The chemical problem at this site on a bacterial DUF3224 family protein was how to cover hydrophobic side chains spread over several beta strands without leaving nearby polar groups buried and unpaired.

The target sequence: MQASGTFDITLTPQQDAQPWGRQRLEKVFHGPLDGVSQGEMLAVRTATKGSAGYVALEQVTATLDGRKGMFFLQHSGLMDKGTPTLTVNVVPDSGTGELQGLKGTMTINMEGGKHAYTFSYSLP

The starting nanobody (VHH): EVQLVESGGGLVQTGDSLRLSCAASGSDLGKYETAWFRQAPGKQRELVARVNHDGITKYADFAKVRFTISRDTAKQTVYLQMSSLRPEDTAVYYCAVYYWFLYYWGQGTQVTVSS

Backbone model:
């Protein structure tokens, strides 16, 4: 199954004494995945332009192709001198309600400031 | 390296207007989301206003009537026009550019609004 759409994102920096950045994330998903999420992002940039990394967890509360529930997404992203490598996965067995047994991966396109997703998923 | 320098803060009275400026180097402000945040003593840094690369703006509820974000990409400068200032607007104001997973921050400029 595939669901594609857009999202809005707000990142709110958190004040910490750590050498990495911590940000609260909030999303609104539009399209076949219709709902909201909240989560946390940890990130570091390096002295080399275009080189950075992040991890994130977010809890999604949404309707997915007409099925209601919650699930978690786990992000791992690297930027290597401008070249991104990004994975976004459903945390195993995190689906609730009509989304119990949800498995999947998400791709995200941020090109040109655009926020688009493609969610490849399965249900039992 | 992105560098941001805020200016234009100061001590003003309730009801006054003030314009903050943020000079940028090492980044093209027209290609990235830029924003103003503020932080009052003992509080978390909060969004005031942002403008994305398409020029679309968003404001915090407290700011959407009284404050205007703008940018001049030829001068690589972002502005925050503040009017009808109130004592609760007292904070350090930070310019920010979203770039590769994090905001780059300036050093901040103090705004103090007396009653």
């Amino acid at each position: 199954m595939q669901a594609s759409g857009t999202f809005d994102i707000t990142l709110t920096p958190q004040q910490d004494a750590q050498p990495w950045g911590r940000q609260r994330l909030e999303k609104v998903f539009h399209g076949p995945l219709d709902g909201v999420s909240q989560g946390e992002m940890l990130a570091v940039r390096t002295a080399t332009k275009g080189s950075a990394g992040y991890v994130a967890l977010e809890q999604v509360t949404a309707t997915l192709d007409g099925r209601k529930g919650m699930f978690f997404l786990q992000h791992s992203g690297l930027m290597d001198k401008g070249t991104p490598t990004l994975t976004v996965n459903v945390v195993p067995d995190s689906g609730t309600g009509e989304l119990q047994g949800l498995k999947g991966t998400m791709t995200i396109n941020m090109e040109g400031g655009k926020h688009a997703y493609t969610f490849s998923y399965s249900l039992p | 390296e992105v560098q941001l320098v805020e200016s234009g803060g100061g001590l003003v009275q309730t009801g006054d207007s003030l314009r903050l400026s943020c000079a940028a180097s090492g980044s093209d402000l027209g290609k990235y989301e830029t924003a103003w945040f503020r932080q009052a003593p003992g509080k978390q840094r909060e969004l005031v206003a942002r403008v994305n690369h398409d020029g679309i703006t968003k404001y915090a509820d407290f700011a959407k009537v009284r404050f205007t974000i703008s940018r001049d990409t030829a001068k690589q400068t972002v502005y925050l026009q503040m009017s009808s200032l109130r004592p609760e607007d007292t904070a350090v104001y930070y310019c920010a550019v979203y770039y590769w997973f994090l905001y780059y921050w300036g050093q901040g400029t103090q705004v103090t609004v007396s009653s």

All structures and outcomes came from a predictive model's assessment of each interface, and nothing was measured. Residues were numbered sequentially along each chain, not by an antibody scheme. Every swap was in the binder, and each mutant was compared with the reference, the best design up to that point.

Leu102Ile changed a CDR3 leucine that lay against target Ala43, Val44 and Arg45. The model saw no real difference. In a shifted pose, isoleucine touched target Arg45 and Ala52 while its loop neighbours gained contacts, which probably offset those lost.

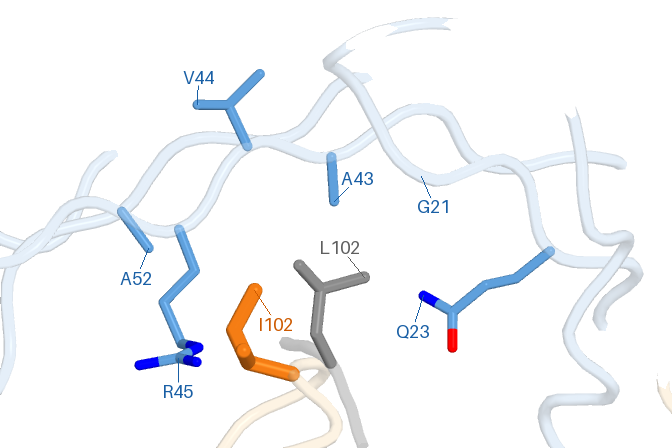
Leu102Ile, with the old side chain gray, the new one orange, and target residues including Ala43, Arg45 and Ala52 blue. Each close-up shows one of several predicted models, with close polar atoms joined by dashes; the text follows the consensus of the predictions, so the two can differ.

Trp100Ser/Phe101Lys/Leu102Tyr replaced that leucine, a tryptophan resting on target Met79, and a phenylalanine that covered target Ala52, Gly53 and Tyr54 and hydrogen-bonded through its backbone to Gln23. This mutant was less likely to bind, by the model. No reliable pose emerged, perhaps because the loop lost too much hydrophobic surface.

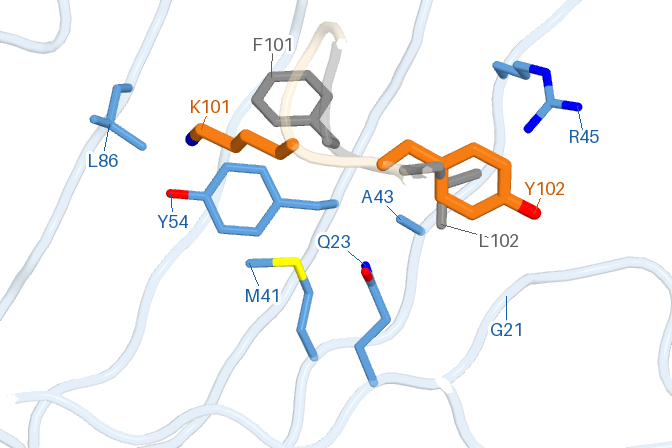
Phe101Lys and Leu102Tyr laid onto the earlier pose, near target Met41, Arg45 and Tyr54.

Phe101Asn alone took the ring off target Ala52, Gly53 and Tyr54. In silico, it matched the reference. The pose moved, and asparagine contacted target Met41 and Met110 and hydrogen-bonded to Tyr54, apparently compensating for the ring.

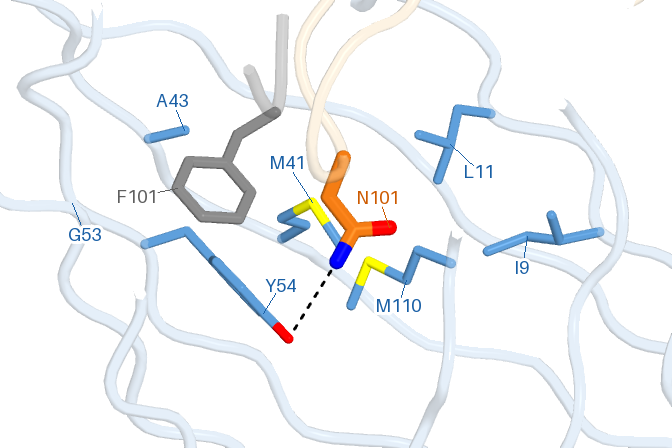
Phe101Asn among target Met41, Tyr54 and Met110.

His53Asp altered a CDR2 residue touching target Gly113. Predicted binding stayed level. Aspartate met target Gly112 through a backbone-to-backbone hydrogen bond, which needs no particular side chain.

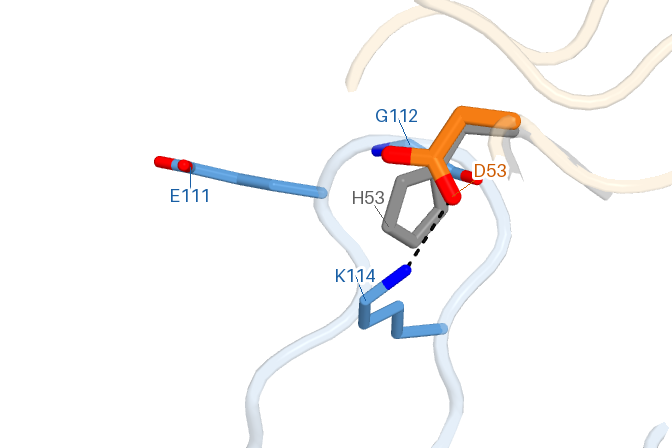
His53Asp near target Glu111 and Gly112, with the old binder laid onto the new pose.

Arg50Tyr/Trp100Gln/Phe101Tyr changed an arginine grazing target Ile9 and Thr10, plus the aromatics on Met79 and Tyr54. The set was expected neither to help nor to hurt. Binder Tyr101 spread further and hydrogen-bonded to the backbone of target Leu78, while Tyr50 and Gln100 made only glancing contact, so gains and losses may have cancelled.

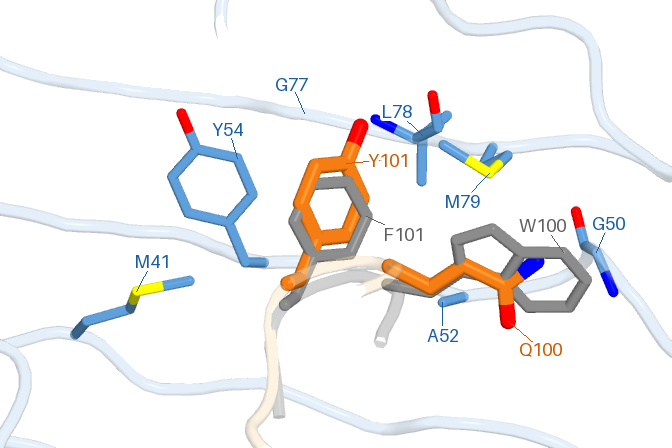
Phe101Tyr and Trp100Gln with target Tyr54, Leu78 and Met79.

Tyr99Phe/Phe101Trp/Leu102Gly involved a tyrosine with no stable contact and the residues on target Tyr54 and Ala43. It underperformed in silico and could not be placed with confidence. A bulkier ring beside a flexible glycine may have unsettled the loop.

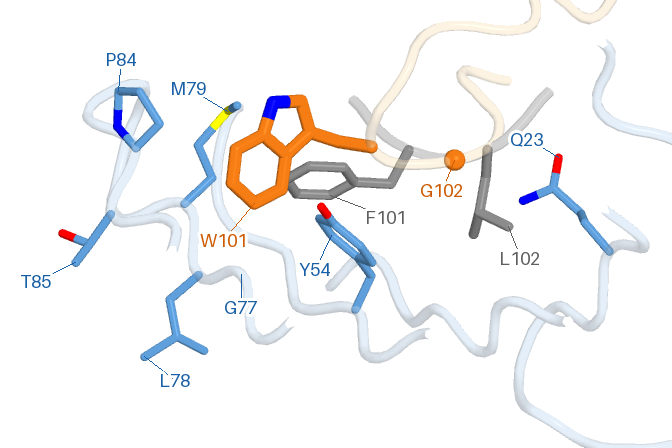
Phe101Trp and Leu102Gly with target Gln23, Tyr54 and Met79.

In Trp100Glu/Phe101Leu/Tyr104Trp, the outgoing residues had rested on target Met79, Tyr54 and Arg45, respectively. The swaps were predicted to destabilize the complex. The pose was too uncertain for contacts to explain why.

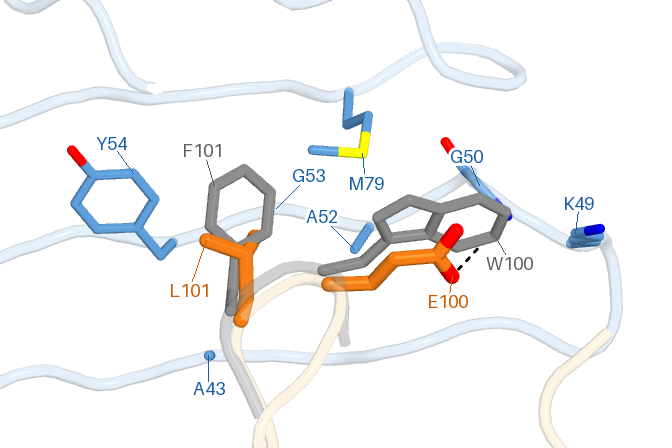
Phe101Leu and Trp100Glu with target Ala52, Tyr54 and Met79.

His53Asn/Phe101Val/Tyr103Trp exchanged the residues on target Gly113, Tyr54 and Pro13. By the model, binding was about as likely as before. Binder Asn53 and Trp103 hydrogen-bonded to the target backbone at Gly113 and Leu11, while Val101 touched Met41 and Tyr54. The smaller valine may have cost what the new bonds supplied.

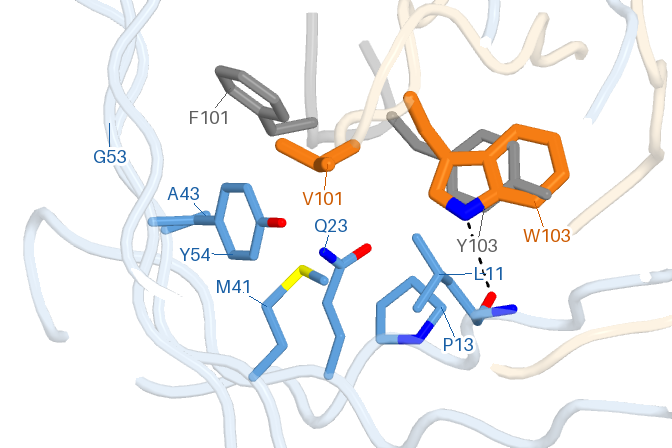
Phe101Val and Tyr103Trp with target Leu11, Pro13 and Tyr54.

His53Arg put a long cation in place of the histidine on target Gly113. The prediction hardly moved. Arginine kept that contact, and with aspartate also tolerated, charge seemed unimportant here.

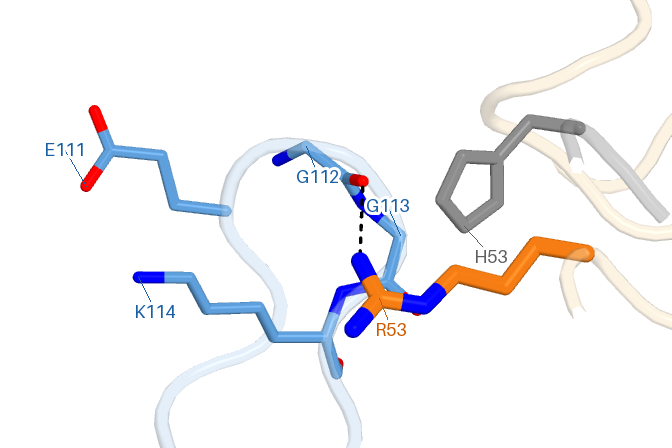
His53Arg beside target Gly112 and Gly113.

Leu29Ile/Trp100Tyr/Tyr103Arg changed a CDR1 leucine with no lasting contact and the aromatics on target Met79 and Pro13. The combination was expected to hurt. It gave no dependable pose, possibly through loss of the ring at binder position 103.

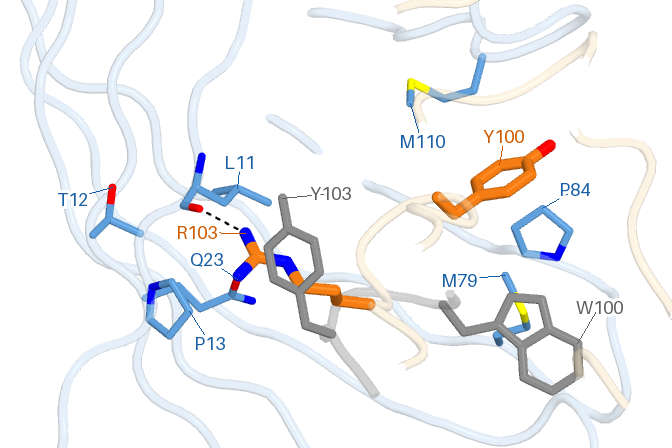
Tyr103Arg and Trp100Tyr with target Leu11, Pro13 and Met79.

Tyr98Lys/Leu102Pro/Tyr103Arg replaced side chains lying on target Leu11, Ala43 and Pro13. The model judged this mutant less likely to bind and found no convincing placement. Proline may have distorted a loop that had also traded two rings for positive charges.

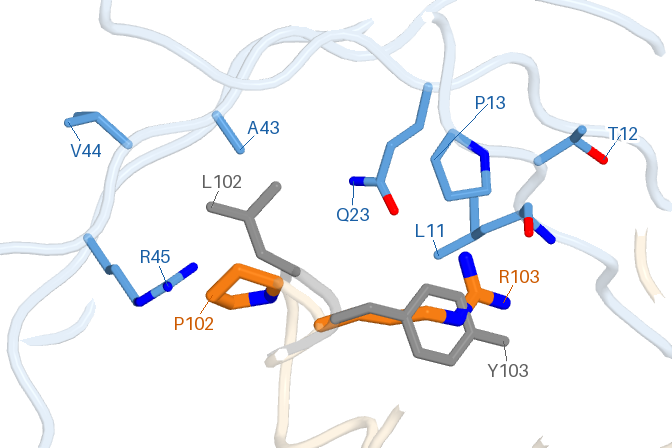
Leu102Pro and Tyr103Arg laid onto the earlier pose, near target Pro13, Ala43 and Arg45.

Tyr103Trp, with the starting design still the reference, enlarged only the ring on target Pro13. It outperformed by a wide margin in silico and became the reference. Tryptophan hydrogen-bonded to the backbone of target Leu11 and, through its own backbone, to Arg45. As the pose shifted, binder Tyr98 bonded to target His115 and binder Tyr99 reached Met79, while binder Leu102 left Ala43 and Val44. The indole NH probably suited a free strand carbonyl, a benefit that the accompanying His53Asn/Phe101Val had seemingly masked earlier.

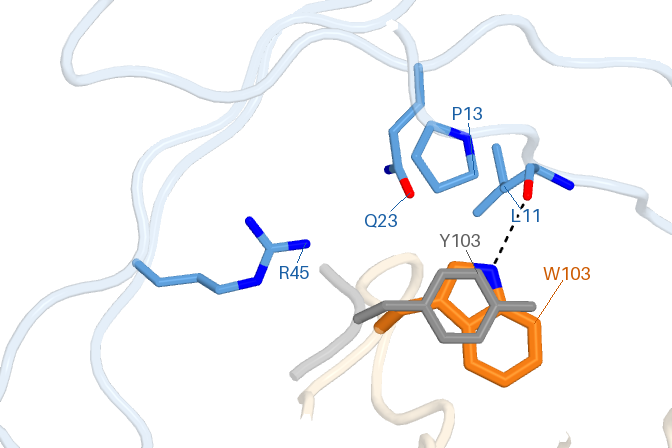
Tyr103Trp with target Leu11, Pro13, Gln23 and Arg45.

Glu33Gln/Lys58Arg/Trp100Arg changed a glutamate with no steady partner, a lysine brushing target Thr10, and a tryptophan that now lay against target Tyr54, Gly77, Leu78, Met79 and Pro84. It was predicted to destabilize the complex severely. No trustworthy pose remained to show which swap was responsible.

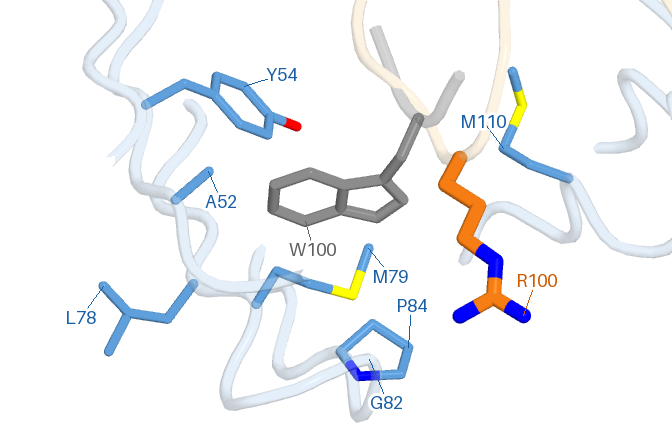
Trp100Arg with target Tyr54, Met79 and Pro84.

Glu33Gln/Tyr98Glu/Trp100Arg repeated two of those swaps and replaced a tyrosine that touched target Leu11 and Met110 and bonded to His115. This mutant was far more likely to bind, by the model, and was carried forward. Binder Glu98 kept the His115 bond, Arg100 lay on target Pro84 and Met110, and Gln33 grazed target Ile9. Binder Tyr32 and Asn52 also gained contacts, with target Gly112/Gly113 and Asp8 respectively. Arg100 was evidently acceptable in this context, perhaps because Glu98 balanced its charge, although the previous mutant also differed at position 58.

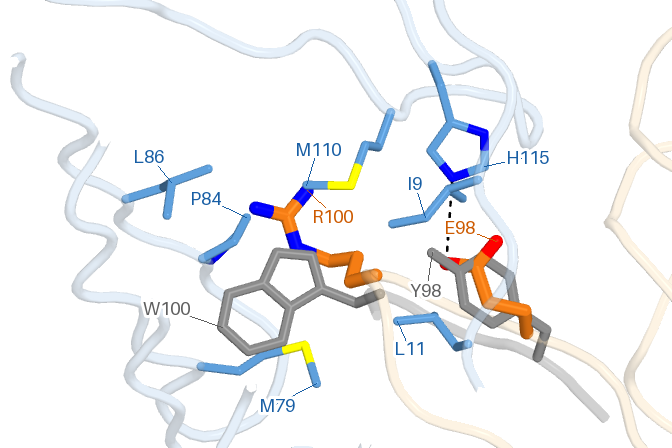
Trp100Arg and Tyr98Glu with target Pro84, Met110 and His115.

Arg50Lys/Asp54Glu/Tyr104Asp altered an arginine skimming target Asp8, Ile9 and Thr10, an aspartate with no stable contact, and a tyrosine just reaching target Arg45 and Met79. The swaps were expected to help, and all joined the reference. Binder Lys50 formed a salt bridge with target Asp8, and binder Asp104 formed one with Arg45, while Glu54 only brushed target Thr6. Binder His53 traded its bond to target Gly112 for one to His115. Charge pairing was the likely benefit, though no swap was tested alone.

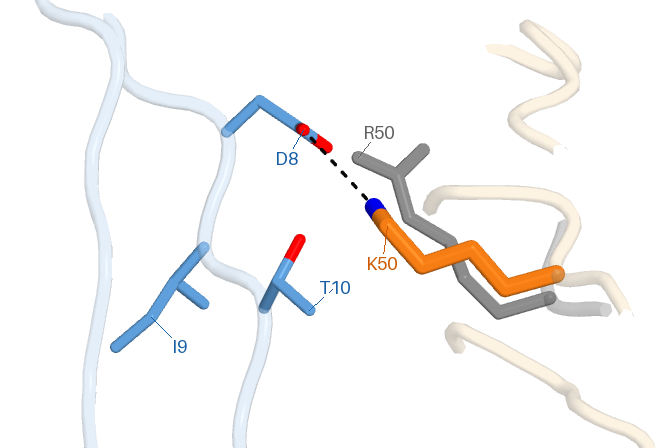
Arg50Lys with target Asp8, Ile9 and Thr10.

Asn52Gln lengthened an amide hydrogen-bonded to target Asp8. It tied with the reference in silico and was not kept. Glutamine preserved the bond, while binder Lys50 exchanged its salt bridge for a hydrogen bond to target Thr10, part of an apparently even reshuffle.

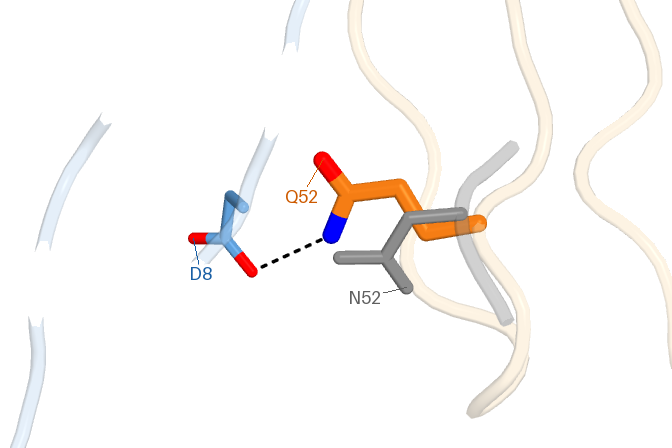
Asn52Gln beside target Asp8.

The best design overall carried Glu33Gln/Arg50Lys/Asp54Glu/Tyr98Glu/Trp100Arg/Tyr103Trp/Tyr104Asp. It had a confidently modelled interface and was predicted to be far more likely to bind than the start.

Its sequence: EVQLVESGGGLVQTGDSLRLSCAASGSDLGKYQTAWFRQAPGKQRELVAKVNHEGITKYADFAKVRFTISRDTAKQTVYLQMSSLRPEDTAVYYCAVEYRFLWDWGQGTQVTVSS

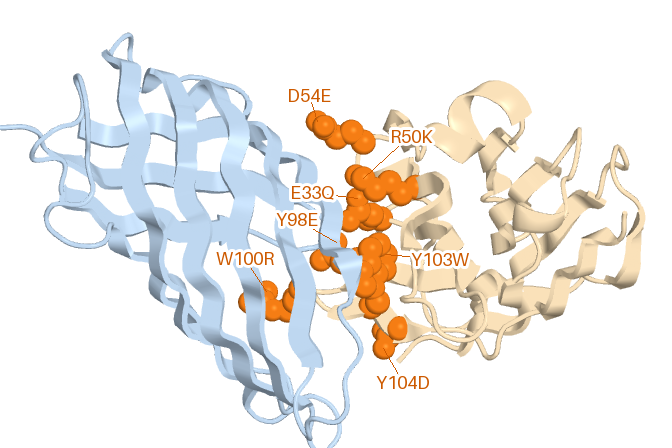
The whole final complex, with the target pale blue, the binder pale orange and side chains differing from the start as orange spheres.

The predictions favored a hydrophobic CDR3 core surrounded by matched polar groups. The clearest preference was tryptophan at binder position 103, bonding to the backbone of target Leu11. Binder Phe101 ended up in a patch including target Phe7, Ile9, Leu11, Met41 and Tyr54, although asparagine had been tolerated there in the starting design. Binder Tyr99 and Arg100 covered target Met79, and framework Phe37 and Trp105 covered target Pro13.

Around that core, the model favored a cation at binder position 50 and an amide at 52 for target Asp8, an acid at 104 for target Arg45, and a hydrogen-bond partner at 98 for target His115, though the charged residues arrived only in combinations. Binder position 53 was permissive when tested. The predictions argued against replacing several hydrophobic CDR3 residues at once without compensating contacts, including combinations that put glycine or proline at 102 or arginine at 103.